User: The target is a cupin domain-containing protein from Nannocystis: MKIGHGPPSQRQDLFGGHGEVLVWDLLAGQSAPPFTSVLSCVLAAGGHVGRHVQQRDSEIVIGLTGCGEAIVDGRVLPFGPGSVVFLPFRSSLELRNERTDAPLRYLIVKATPAGESSATG

The starting nanobody, numbered sequentially along its chain, is: DVQLVESGGGLVQPGGSLRLSCAASGRIFRDRTYGWFRQAPGKAREFVVAIDQFNFAEDAVSLEGRFTISRDNAKNTVYLQINSLRPEDTAVYYCASGKLSRSSRPTLPRSYKYWGQGTLVTVSS

Predicted complex (target, then binder):
């Protein structure tokens, strides 16, 4: 499994945002508890991932390339290469890529909360 | 074809919690979006929560975060955890499954091809 290999899924205006998000599933259907998702994502130039709230699983978002903002529980944080954002249960996330000339590339890791890992898998 | 069977409904007191299950039969569980909808007496069916194949998930803002969705691919089962139950949560809860296009809205019932028969949740003292 490699970042950027194979065709991505395409989502438009994700979570009520704006623009295209490309998504690659890096687990490729493989069971890997406690991890429930490992994703590579590209948010198009000028794009916006709308506000959404974490369900059961916790999430880590890791910036790879590009420069944008993460809005975490209403707090605006710069987001770019090497940024790491942790989103526990019920935390909200919004991503903005106000650059008109470059996409924002990032990874997402989702995992079951502590004490729940034996149920997935 | 996909068949969906909800379970876990019943009578609960206000302030209580309940976990509903939706067992999916069929070959392609991982690639589908699953949603929970509910219909109270005399009201239209309304969106509660949904989760897609990437575990991107969305809930109805009006429900104040009391409803949480999860999926277990190994068991082909989707769950709805309902906390802090109120009398207005009394409804038949339906599980739904669809393969959403890039522009489909998971909040709309027409986005889902398959529906369960529903499970009744009654909240009363």
């Amino acid at each position: 499994m490699k970042i950027g290999h194979g065709p991505p899924s395409q989502r438009q205006d994700l979570f009520g945002g704006h623009g295209e998000v490309l998504v690659w599933d890096l687990l490729a259907g493989q069971s890997a508890p406690p991890f429930t998702s490992v994703l590579s994502c590209v948010l198009a130039a000028g794009g916006h991932v709308g506000r959404h709230v974490q369900q059961r699983d916790s999430e880590i978002v890791i910036g790879l390339t590009g420069c944008g903002e993460a809005i975490v529980d209403g707090r605006v944080l710069p987001f770019g290469p090497g940024s790491v954002v942790f989103l526990p249960f019920r935390s909200s996330l919004e991503l903005r890529n106000e650059r008109t000339d470059a996409p924002l590339r990032y990874l997402i890791v989702k995992a079951t909360p502590a004490g729940e890992s034996s149920a997935t898998g | 074809d996909v068949q969906l069977v909800e379970s876990g409904g019943g009578l609960v007191q206000p302030g209580g919690s309940l976990r509903l299950s939706c067992a999916a039969s069929g070959r392609i569980f991982r690639d589908r979006t699953y949603g929970w909808f509910r219909q109270a007496p005399g009201k239209a069916r309304e969106f509660v929560v949904a989760i897609d194949q990437f575990n991107f998930a969305e809930d109805a803002v009006s429900l104040e975060g009391r409803f949480t969705i999860s999926r277990d691919n190994a068991k082909n089962t989707v769950y709805l955890q309902i906390n802090s139950l109120r009398p207005e949560d009394t409804a038949v809860y339906y599980c739904a499954s669809g393969k959403l296009s890039r522009s489909s809205r998971p909040t709309l019932p027409r986005s889902y091809k398959y529906w369960g028969q529903g499970t009744l949740v009654t909240v009363s003292s």

All structures and outcomes here come from computation, not experiment.

In the first round, do R30→W, D52→E and D59→G together reduce binding to the target?

Model: Yes, they are predicted to reduce it greatly. In the starting binder, CDR2 residues D52 and D59 form salt bridges with target R11 and R90 respectively, while R30 in CDR1 grazes target G29. The variant cannot be placed reliably on the target, and no individual substitution can be blamed. The starting design remains the parent, the best so far and the basis for the next round.

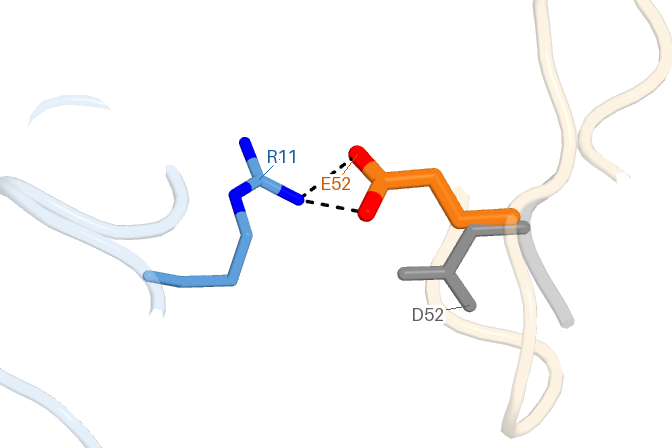
D52→E beside target R11, with the old side chain gray, the new one orange and the target blue. Dashes in these pictures mark polar contacts in a single prediction; the text follows the consensus of the predictions, so the two can differ.

User: Explain how D52→N, F56→Y and R102→F change binding.

Model: They severely erode predicted binding, leaving no dependable pose. Binder D52 loses the charge that pairs with target R11. F56 in CDR2 gains a hydroxyl where it had nestled among hydrophobic target residues, and R102 in CDR3 gives up the side chain that hydrogen-bonds to target Q10. Any of these could contribute.

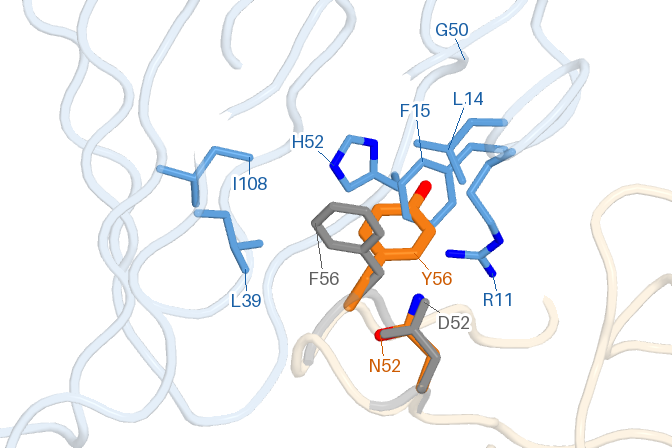
F56→Y and D52→N laid onto the parent's pose, near target R11, L14, F15, L39 and I108.

User: Is binding enhanced by the variant with R30→D, N55→D and E58→R?

Model: No, it is predicted to be essentially unaltered, although the pose shifts. In CDR2, N55 hydrogen-bonds to target S37 and the T36 backbone and rests against K110. D55 instead forms a salt bridge with target R56, but sits near the like charge of target D57. Binder position 58 moves from target F15 to Q12, and position 30 brushes R56 instead of G29. Neighboring CDR2 residues also exchange contacts, so gains and losses may cancel. The parent stays.

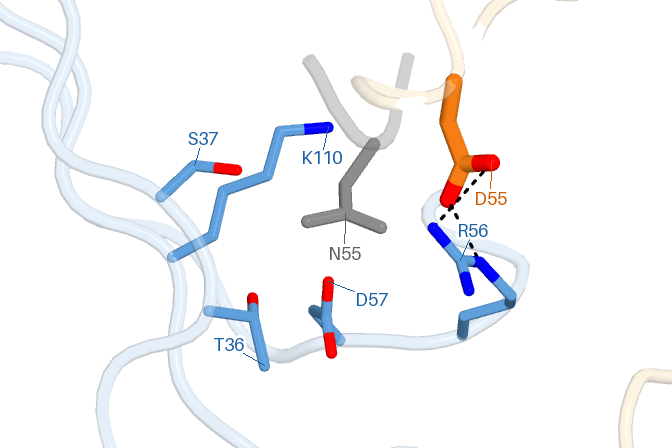
N55→D with target T36, S37, R56, D57 and K110.

User: Do D52→G, E58→D and D59→G weaken the interaction between binder and target?

Model: Yes, the modelled interaction weakens sharply, with no trustworthy pose. The glycines remove the CDR2 carboxylates that pair with target R11 and R90, and aspartate shortens the side chain lying against target F15. Glycine may also loosen the loop, but these effects cannot be separated.

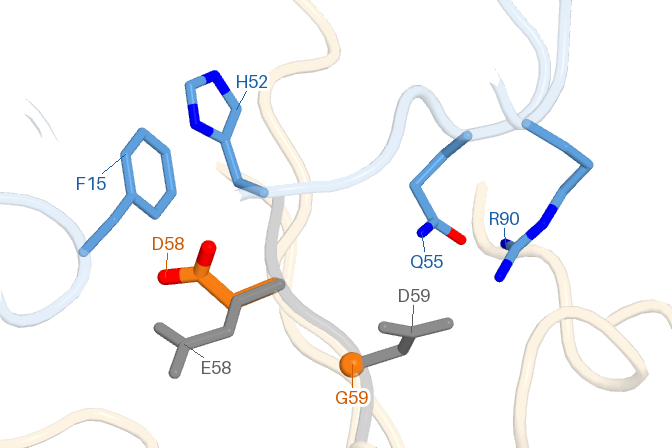
E58→D and D59→G laid onto the parent's pose, with target F15, H52, Q55 and R90.

User: Does R102→L alone reduce binding?

Model: Yes, it reduces predicted binding by a wide margin. Leucine in CDR3 still leans on target Q10, but the hydrogen bond to Q10 and the backbone-to-backbone bond with target Q12 both disappear. A long side chain with a charged tip may help hold this part of the loop where its backbone can pair with the target.

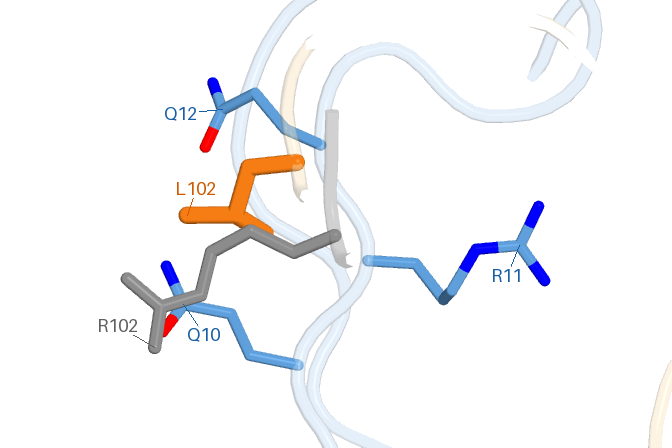
R102→L with target Q10, R11 and Q12.

User: Briefly, how does D52→G by itself change binding?

Model: It erodes computed binding severely, and the binder's placement becomes uncertain. Glycine cannot make the salt bridge to R11 on a target strand, which suggests that this charge pair anchors CDR2, though added flexibility could also matter. This substitution alone is enough to cause a loss like that of the earlier combination containing it.

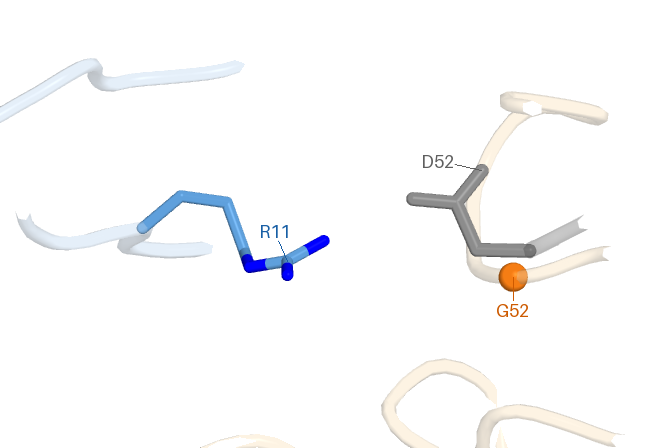
D52→G beside target R11.

User: Is binding enhanced by the F54→M variant?

Model: No, it is predicted to be greatly diminished. In CDR2, F54 lies against target S9, V23, D25 and L39, and its backbone hydrogen-bonds to target S37. Methionine yields no reliable pose. It is hydrophobic too, but its flexible chain probably cannot cover this strand surface as a flat ring does.

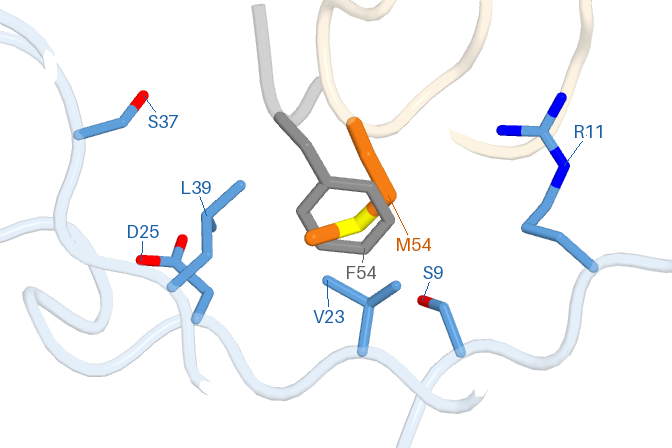
F54→M among target S9, R11, V23, D25, S37 and L39.

User: Does D59→A weaken the interaction?

Model: No, the modelled interaction is essentially unaffected. Alanine loses the salt bridge to target R90 and makes no lasting contact, while binder E64 gains a salt bridge with target R51 and packing against V53. The R90 pairing seems either dispensable or compensated. With no gain, the substitution is not kept.

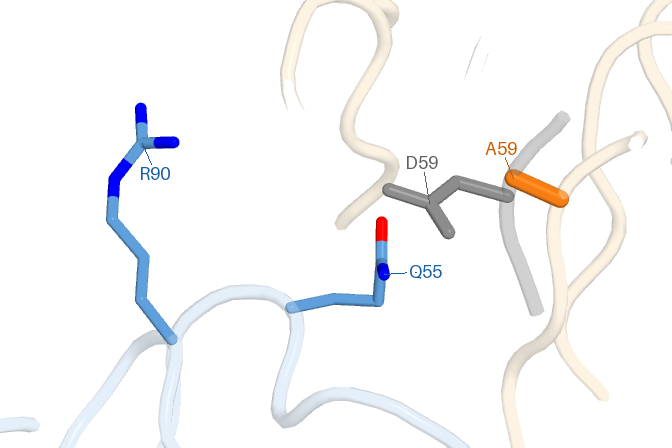
D59→A with target Q55 and R90.

User: Does F54→L reduce binding?

Model: Yes, predicted binding falls steeply, and no convincing pose emerges. Leucine offers a smaller, branched side chain to the patch around target V23 and L39. Since methionine fares similarly, hydrophobicity alone appears insufficient here, and the ring's size and shape probably matter.

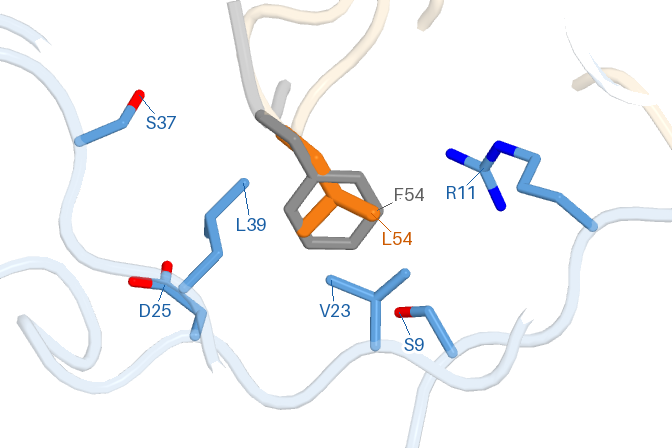
F54→L among target S9, R11, V23, D25, S37 and L39.

User: Explain how F56→L changes binding.

Model: It erodes predicted binding heavily. Binder F56 sits in a hydrophobic pocket formed by target L14, F15, V23, L39 and I108. Leucine likely underfills that space, though the variant's pose is too uncertain to show its contacts.

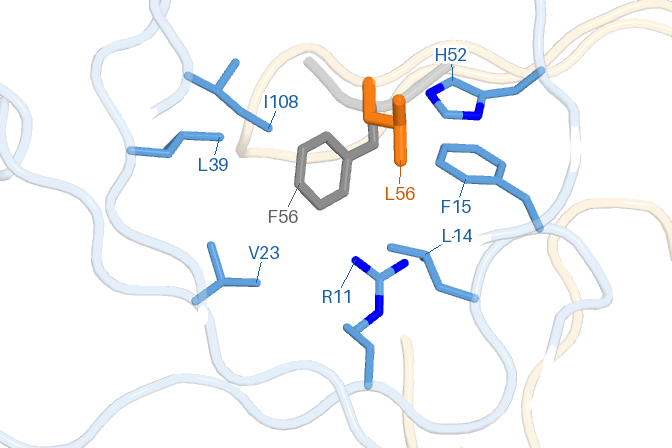
F56→L laid onto the parent's pose, among target L14, F15, V23, L39 and I108.

User: Is binding enhanced by R30→N?

Model: No, it is predicted to be diminished, though less drastically than with the phenylalanine substitutions. R30 in CDR1 only skims target G29, and asparagine has no persistent contact. So small a change in contacts does not really explain the loss.

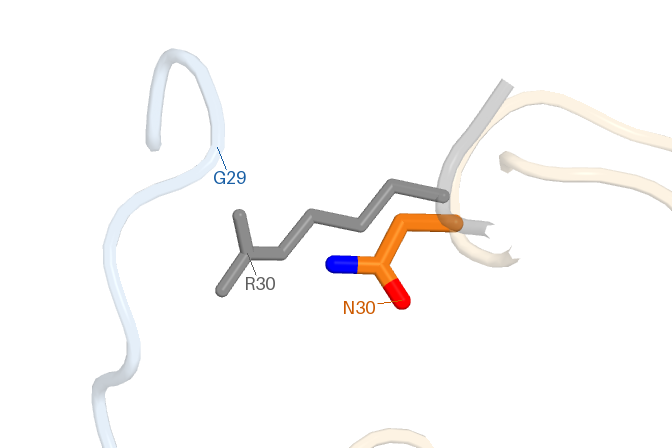
R30→N near target G29.

User: Do F56→L, E58→D and R102→Q weaken the interaction?

Model: Yes, the computed interaction is far weaker and has no settled pose. The substitutions alter the binder's ring in the hydrophobic pocket, its neighbor against target F15, and the CDR3 residue at target Q10 and Q12. F56→L is already very damaging alone, so this round says little about the other two.

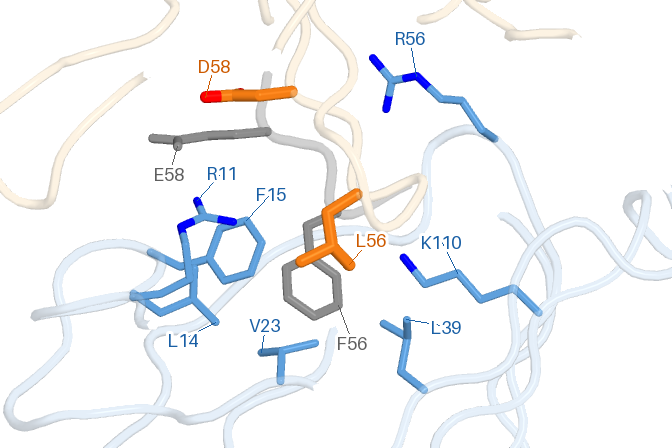
F56→L and E58→D with target residues including L14, F15, V23 and L39.

User: Does N55→G reduce binding?

Model: No, predicted binding holds. Glycine gives up the hydrogen bonds to target T36 and S37 and only lightly touches S37 and K110. Binder R102 also loses its hydrogen bond to target Q10. These bonds therefore seem inessential on their own. The parent is still the starting design.

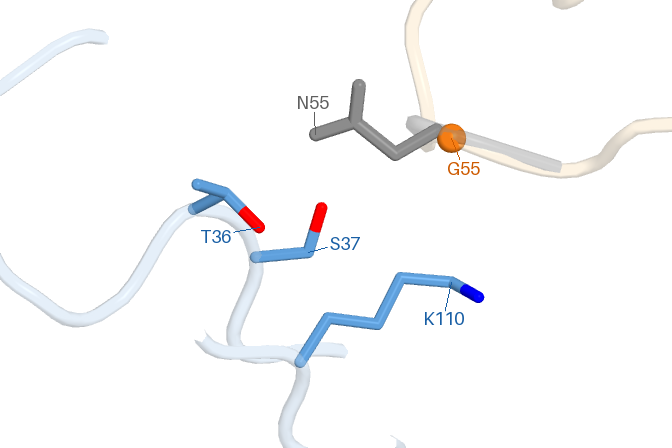
N55→G with target T36, S37 and K110.

User: How does N55→H change binding?

Model: It boosts predicted binding. Histidine trades asparagine's hydrogen bonds for packing against target T36, while keeping contact with K110. Elsewhere, binder R30 gains a hydrogen bond to the backbone of target G29. A polar ring may fill this spot better than asparagine, aspartate or glycine. This variant becomes the parent.

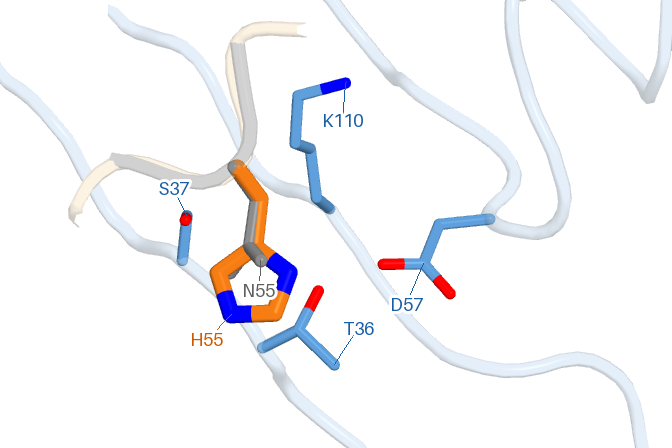
N55→H with target T36, S37, D57 and K110.

User: Is binding enhanced when I28→N, R102→K and S104→D are added to that parent?

Model: Yes, it is predicted to be enhanced, and all three are carried forward. In this parent, R102 also has a salt bridge with target E20 and a further hydrogen bond to Q12. Lysine drops those, keeps the Q10 contacts and the backbone pairing with Q12, and adds packing against target R11. Binder R30 loses its bond to target G29. Positions 28 in CDR1 and 104 in CDR3 have no stable target contact before or after. The contacts do not clearly explain the gain, and no one substitution can take the credit.

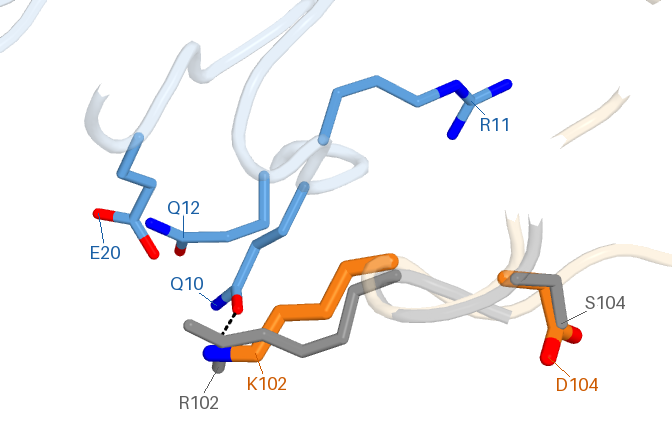
R102→K and S104→D with target Q10, R11, Q12 and E20.

User: Which design is best overall, and what does this target want from a binder?

Model: The best, predicted to bind better than the start, carries I28→N, N55→H, R102→K and S104→D: DVQLVESGGGLVQPGGSLRLSCAASGRNFRDRTYGWFRQAPGKAREFVVAIDQFHFAEDAVSLEGRFTISRDNAKNTVYLQINSLRPEDTAVYYCASGKLSKSDRPTLPRSYKYWGQGTLVTVSS

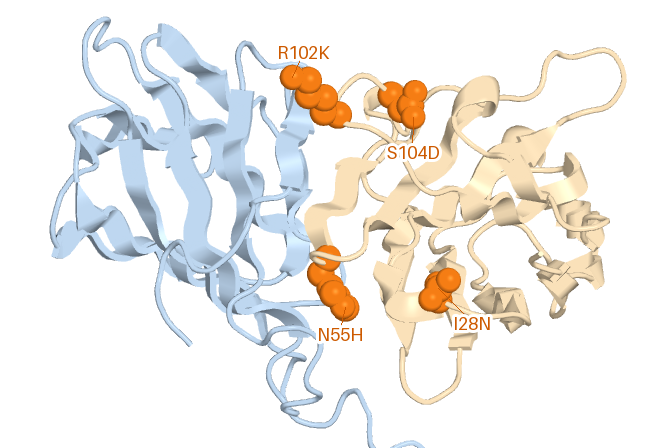
The whole final complex, with the target pale blue, the binder pale orange and side chains that differ from the start as orange spheres.

Its confidently modelled interface centers on CDR2. The predictions favor aspartate at binder position 52 to pair with target R11, and phenylalanines at 54 and 56 to cover the hydrophobic surface around target V23 and L39. Histidine is the best residue tried at 55, against target T36 and K110. In CDR3, they favor a long, positively charged side chain at 102, lysine or arginine, with its backbone paired to target Q12. Framework residues T68, I69 and S70 meet the target around Q55, R56 and F89, but their preferences are untested.

Binder position 59 tolerates alanine, and N28 and D104 are supported only in combination with K102. The predictions argue against glycine at 52, leucine at 102, asparagine at 30, and replacing either phenylalanine ring with an aliphatic side chain.